Side-chain swaps in a minibinder against a cupin domain

The target is a cupin type-2 domain-containing protein from an Alphaproteobacteria bacterium, and the sequence used may be one domain of it. Its binding site lies mainly on β-strands rich in valine and aromatic residues, with charged residues in adjoining loops.

Target sequence: MADVGTKVIFEDDEVKVWNLIIDPGEASGMHTHGHNYFYYVVEGTNLEIHREDGTIDTVTMQPGDVVGGKEGSTHDAKNIGDTRFRNVLVEMKSS

The binder is a helical protein of 65 residues that meets this site with helices 1 and 3.

Starting sequence: MDEEMKEMIMELFRELMKEVFEKGLDEEELEKLKEEYEKKVENNPKLKKVFKVIFKVLRKIFKNQ

The predicted pose of the binder on its target:
Amino acid sequence: MADVGTKVIFEDDEVKVWNLIIDPGEASGMHTHGHNYFYYVVEGTNLEIHREDGTIDTVTMQPGDVVGGKEGSTHDAKNIGDTRFRNVLVEMKSS
Amino acid sequence: MDEEMKEMIMELFRELMKEVFEKGLDEEELEKLKEEYEKKVENNPKLKKVFKVIFKVLRKIFKNQ
């Protein structure tokens, strides 16, 4: 199971913050979020989201977009666009 | 966490990240932003806690610019 991000920016007992960076043609890898999270898109692309049940969705990410997600979500994000995807993802270590 | 609280957190996060990434703040401006948003959230204990966390994140992002 892959990590939810590429590089840890900051971590304490309340949060873990990542950059997720996906170059064109690459994917995050199938990953499960261990916490509720949200991220802000710094550099956008077209992502193809592959879920555990086999469903696939396409989403266009623009700089400034904010996405929220729930603990337990499992998916793989593939960059099917021509530009690098980069976000700042915050995992909330709420009890 | 209920859906209403989640929406408030996401909106606060979006607003703060937009200020940092669009405005290109210096350290003095970042502190002024902190004071402004502390006032906005002072009457909501859950948002106060989330704001402290979000601002820690902003400071780390700012230092890495």

All structures and binding effects described here are computed predictions rather than laboratory measurements. Each candidate is made from the best design so far and compared with it.

The first candidate swaps Glu3 to Gly and Phe13 to Leu in helix 1. Glu3 grazes the target's Lys70, while Phe13 lies against its Phe38, Tyr39, Tyr40, Val66 and Val90. Here the pair lowers predicted binding. No reliable placement emerges. Leucine may underfill the aromatic patch, or glycine may loosen the helix.

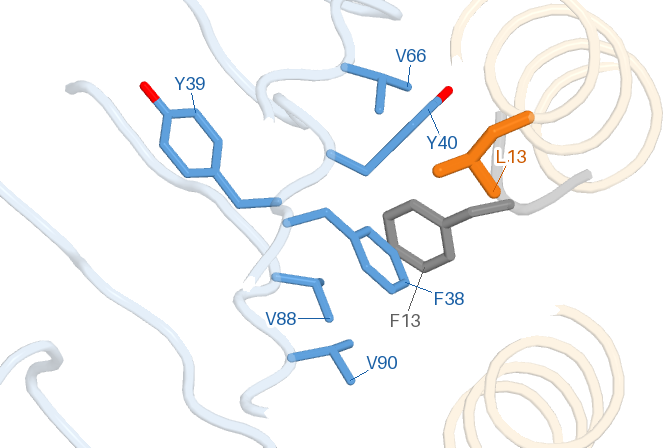
Phe13 to Leu, with the old side chain gray, the new one orange, and target residues including Phe38, Tyr40 and Val66 blue. Only one of the repeated predictions is pictured each time, with dashes for its possible hydrogen bonds; a bond that most other predictions lack is treated as absent in the text.

In helix 3, Lys60 to His changes a residue resting on target Phe10. Computationally, this candidate binds comparably to the starting design, which is retained. Histidine keeps the Phe10 contact, touches target Ile9 and hydrogen-bonds to its backbone, additions that bring no evident benefit.

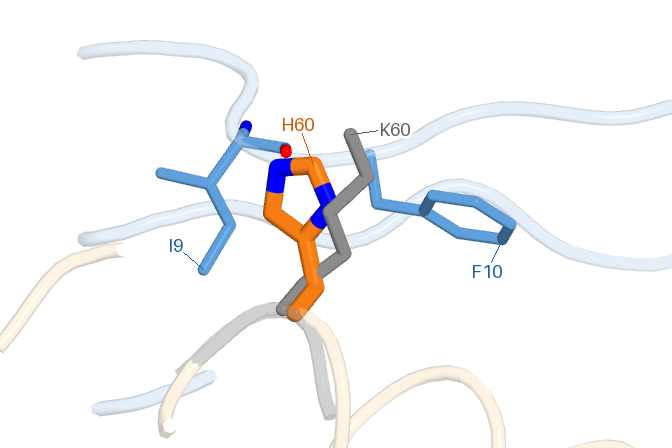
Lys60 to His beside target Ile9 and Phe10.

Ile54 to Trp and Val57 to Trp come together in helix 3. Ile54 has no steady target contact, whereas Val57 meets target Val17 and Val90. Introducing both is expected to lower binding. The complex becomes uncertain, perhaps because the large rings crowd the interface or the binder's own fold.

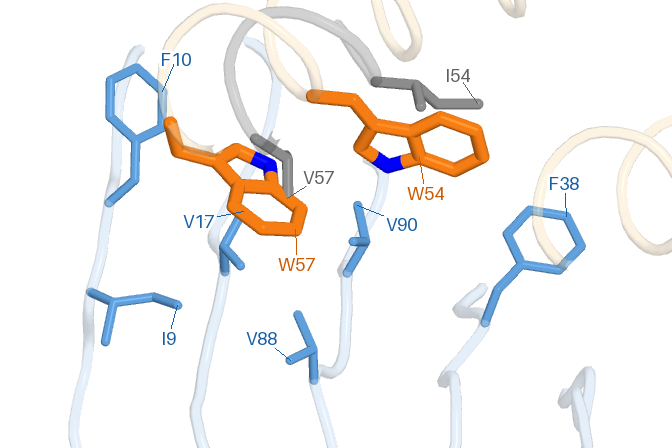
Ile54 to Trp and Val57 to Trp, with target Phe10, Val17 and Val90.

Met17 to Leu alters a helix 1 residue lying against target Tyr40 and Val88. Here the swap sharply lowers predicted binding. The binder has no dependable position, suggesting that branched leucine cannot reproduce the fit of the longer, flexible methionine.

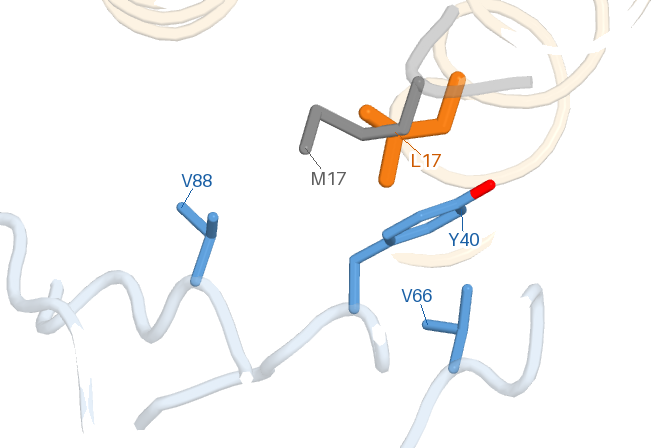
Met17 to Leu with target Tyr40, Val66 and Val88.

The next candidate combines Lys56 to Tyr and Lys60 to Arg. Both helix 3 lysines touch target Phe10, and Lys56 forms salt bridges with target Asp12 and Glu14. In the calculations, it binds less well than the starting design. Its contacts are unresolved. Loss of the positive charge at 56 is a plausible cause, although arginine may contribute.

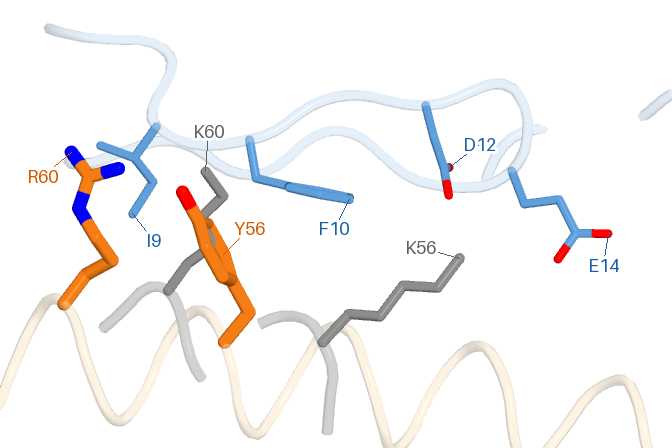
Lys56 to Tyr and Lys60 to Arg near target Phe10, Asp12 and Glu14.

Arg14 to Tyr and Ile61 to Leu involve both contacting helices, where Arg14 rests on target Val66 and Ile61 on target Val88. Introducing them is predicted to weaken binding. No clear arrangement results, so the contacts cannot say which swap is responsible.

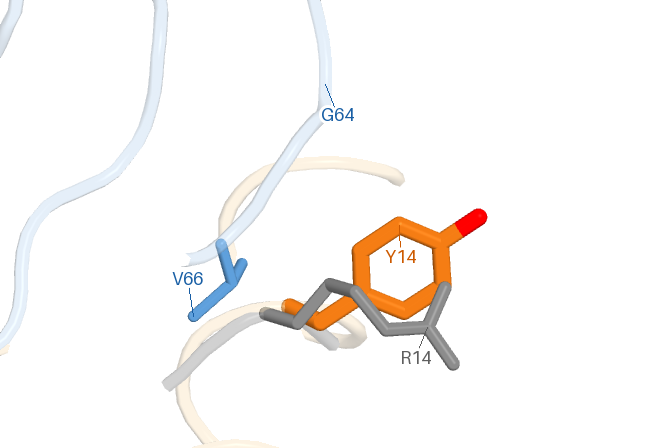
Arg14 to Tyr beside target Gly64 and Val66.

Ile61 to Val, alone, shortens the side chain on target Val88. Here the swap raises predicted binding, and it is carried forward. Valine only brushes Val88, and binder Val53 loses contact with target Val15. Reduced contact does not explain the gain, though a smaller residue might let helix 3 settle more comfortably.

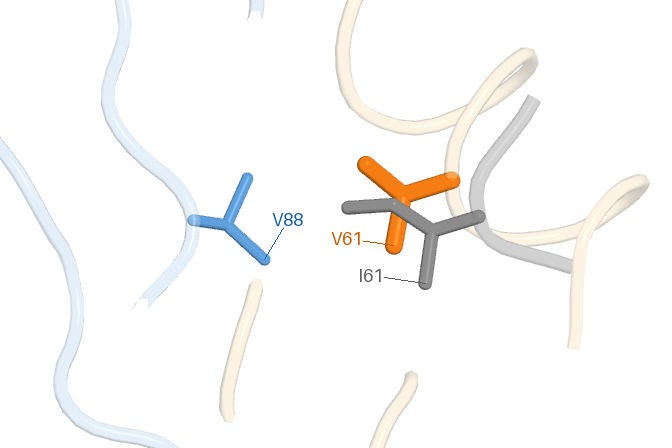
Ile61 to Val beside target Val88.

On this new background, Arg14 to Lys accompanies Lys56 to Tyr. Arg14 touches target Val66, and Lys56 engages target Phe10, Asp12 and Glu14. Computed binding compares unfavorably with the best design so far. The Val66 and Phe10 contacts persist, but the salt bridges vanish. The binder shifts, gaining contacts near its N-terminus while its Met10 leaves target Val66 and Gly68. The missing charge pairing may permit this movement.

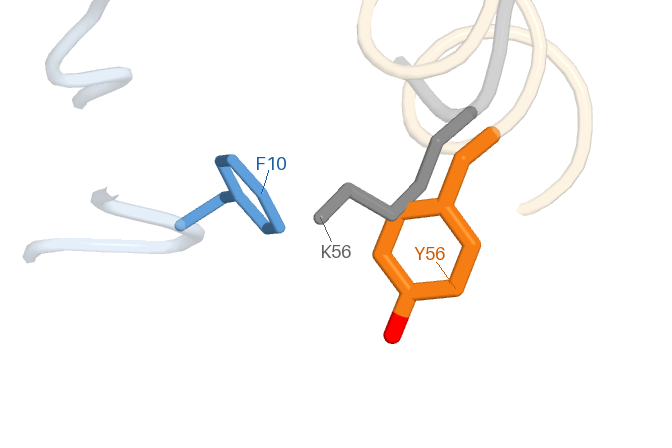
Lys56 to Tyr beside target Phe10, with the old binder laid onto the new pose.

Lys23 to Gly, at a loop position without steady target contact, is paired with Lys60 to His, over target Phe10. Introducing the pair is expected to raise binding, and both swaps are kept. His60 still meets Phe10, and Gly23 gains no partner. Since histidine alone made little difference earlier, glycine may help by easing the turn after helix 1, but it is never tested separately.

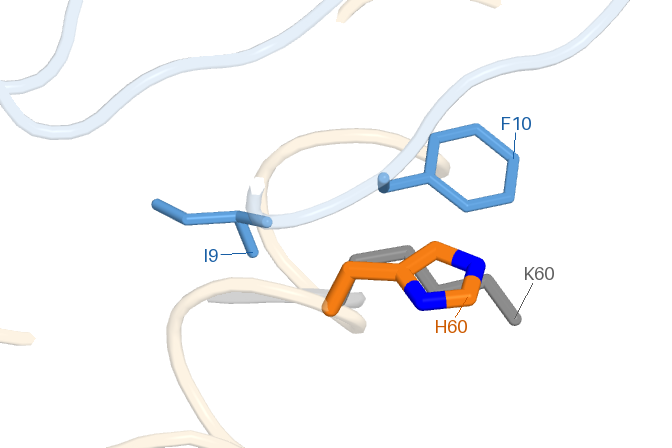
Lys60 to His with target Ile9 and Phe10.

Arg14 to Asn places a short, neutral side chain where arginine meets target Val66. Here modelled binding falls steeply. Asn14 still touches Val66, but binder Met10 loses target Val66 and Val67, and binder Phe21 loses target Val88. New contacts with target Met92 apparently do not compensate. Arginine may help seat helix 1 as a whole.

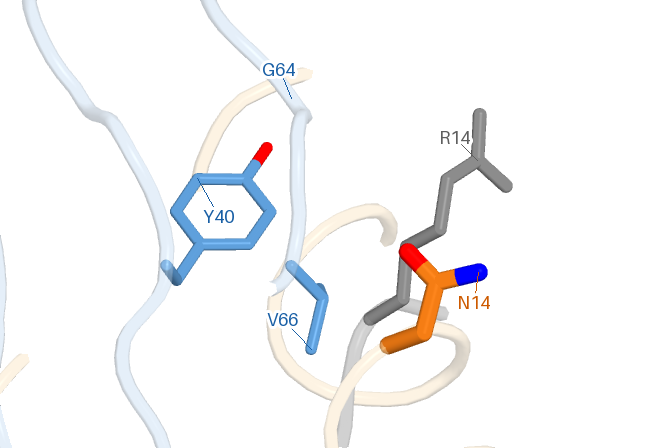
Arg14 to Asn near target Tyr40, Gly64 and Val66.

Another candidate joins Arg14 to Trp, over target Val66, with Glu22 to Asn, where glutamate skims target Tyr40. Computationally, it binds far less well than the best design so far. The binder cannot be placed with confidence. This fits a preference for arginine at 14, although the second swap may share the cost.

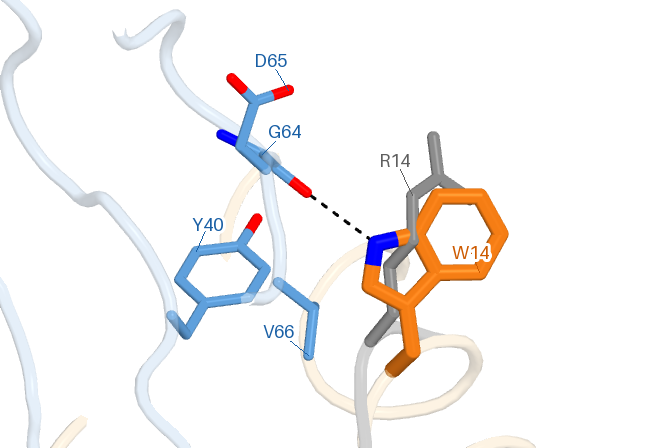
Arg14 to Trp near target Tyr40, Gly64, Asp65 and Val66.

Phe21 to Leu removes a helix 1 ring that now contacts target Tyr40, Val42 and Val88. Introducing leucine is predicted to lower binding. It keeps Tyr40 and Val42 but misses Val88, and binder Ile9, Met10 and Phe13 each lose packing, though binder Lys52 gains a salt bridge with target Glu14. The ring's reach probably steadies the helix.

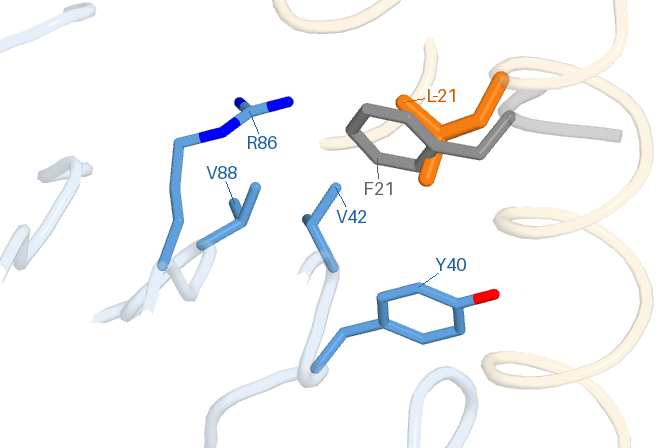
Phe21 to Leu with target Tyr40, Val42, Arg86 and Val88.

Phe21 to Ile puts a β-branched residue on the same patch. Here the swap also lowers predicted binding. Target Val88 is again out of contact, and binder Phe13 loses target Tyr39 and Val90. The two candidates suggest that hydrophobicity alone is insufficient at 21.

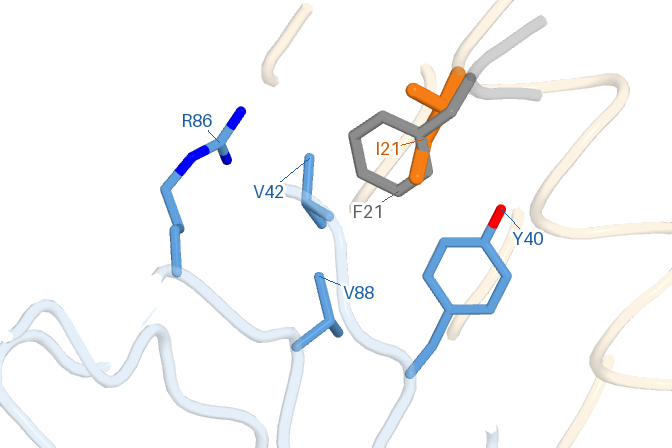
Phe21 to Ile with target Tyr40, Val42, Arg86 and Val88.

Met10 to Gln and Met17 to Tyr replace two helix 1 methionines. Met10 covers target Phe38, Val66, Val67 and Gly68, while Met17 meets target Tyr40 and Val88. Computed binding is much poorer than for the best design so far. The binder shifts, Gln10 retains only Val66, adding a hydrogen bond to its backbone, and Tyr17 retains only Tyr40. Polar groups probably suit this nonpolar surface poorly, though the two effects cannot be separated.

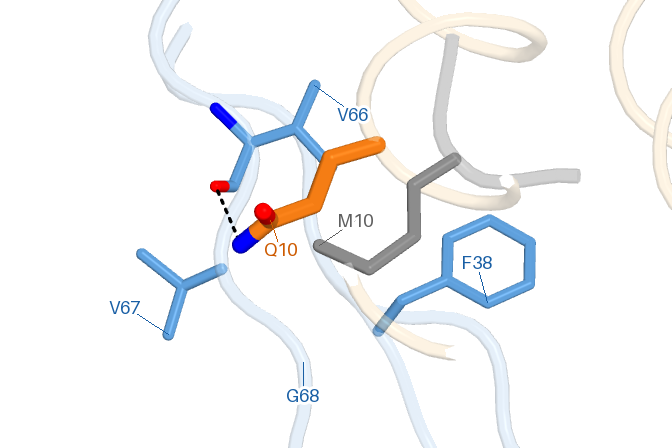
Met10 to Gln with target Phe38, Val66, Val67 and Gly68.

Lys18 to His changes a helix 1 residue that only grazes target Tyr40. Introducing it is expected to leave binding intact, and it is not carried forward. Histidine makes the same marginal contact, which may explain the tolerance.

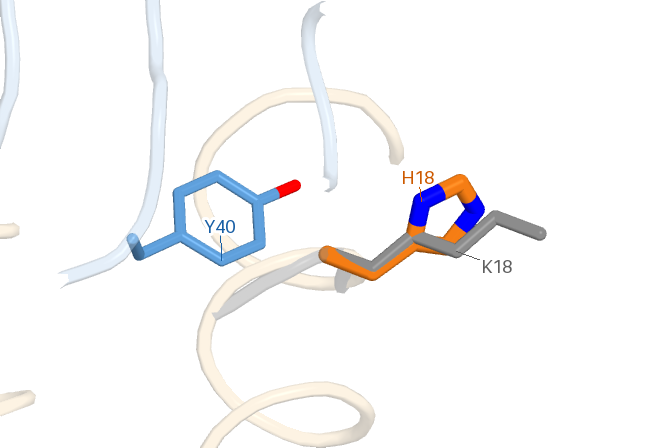
Lys18 to His beside target Tyr40.

Lys56 to Tyr now appears alone, replacing the lysine that lies on target Phe10 and pairs with target Asp12 and Glu14. Here the swap greatly lowers predicted binding. No trustworthy complex is obtained. Neutral tyrosine cannot form salt bridges, so the loss points to charge pairing, in keeping with both earlier candidates containing it.

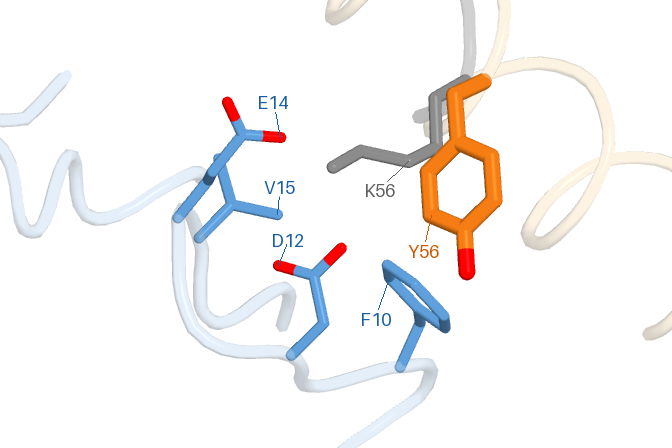
Lys56 to Tyr near target Phe10, Asp12 and Glu14, with the variant laid onto the earlier design's pose.

Val50 to Gln changes a helix 3 residue with no steady target contact. Computationally, this candidate compares favorably with the best design so far, and the swap is kept. Gln50 lightly touches target Met92, while binder Lys6 comes near the like-charged target Lys70. Neither change clearly explains the improvement.

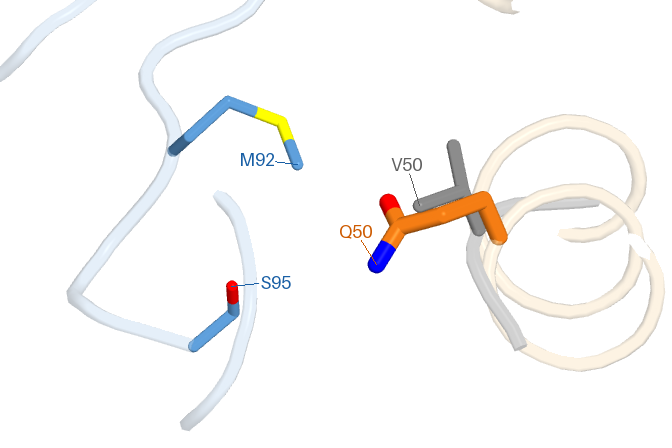
Val50 to Gln near target Met92 and Ser95.

The best design overall carries Lys23 to Gly, Val50 to Gln, Lys60 to His and Ile61 to Val. It is predicted to bind far better than the starting design, with a confidently modelled interface.

Final sequence: MDEEMKEMIMELFRELMKEVFEGGLDEEELEKLKEEYEKKVENNPKLKKQFKVIFKVLRHVFKNQ

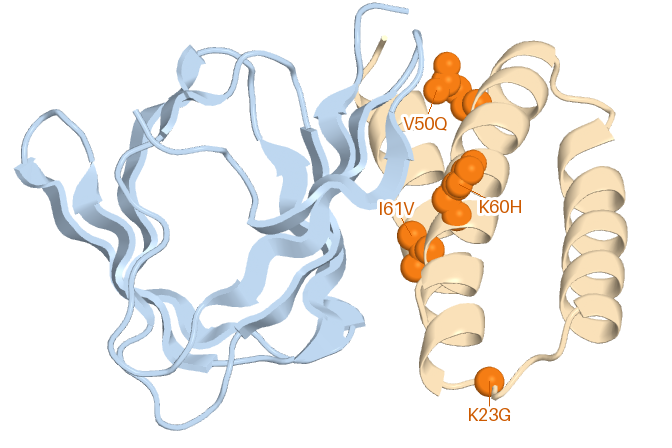
The final complex, with the target pale blue, the binder pale orange and side chains that differ from the start as orange spheres.

The predictions favor a binder whose helix 1 lays flexible methionines at 10 and 17 and aromatic rings at 13 and 21 across the target's hydrophobic strands, around Tyr40, Val66 and Val88. Single swaps support this at 17 and 21, whereas 10 and 13 are tested only in pairs. Arginine is favored at 14, where in the final design it rests on target Val66 and hydrogen-bonds to the backbone of target Gly64.

On helix 3, the predictions favor lysine at 56 against target Asp12 and Glu14, and compact valines at 57 and 61. Glutamine at 50 is also preferred, as is histidine at 60 together with the loop glycine at 23, for reasons the contacts leave open. They argue against removing the charge at 56, putting leucine at 17, trading the ring at 21 for an aliphatic chain, replacing Arg14, or placing tryptophans at both 54 and 57.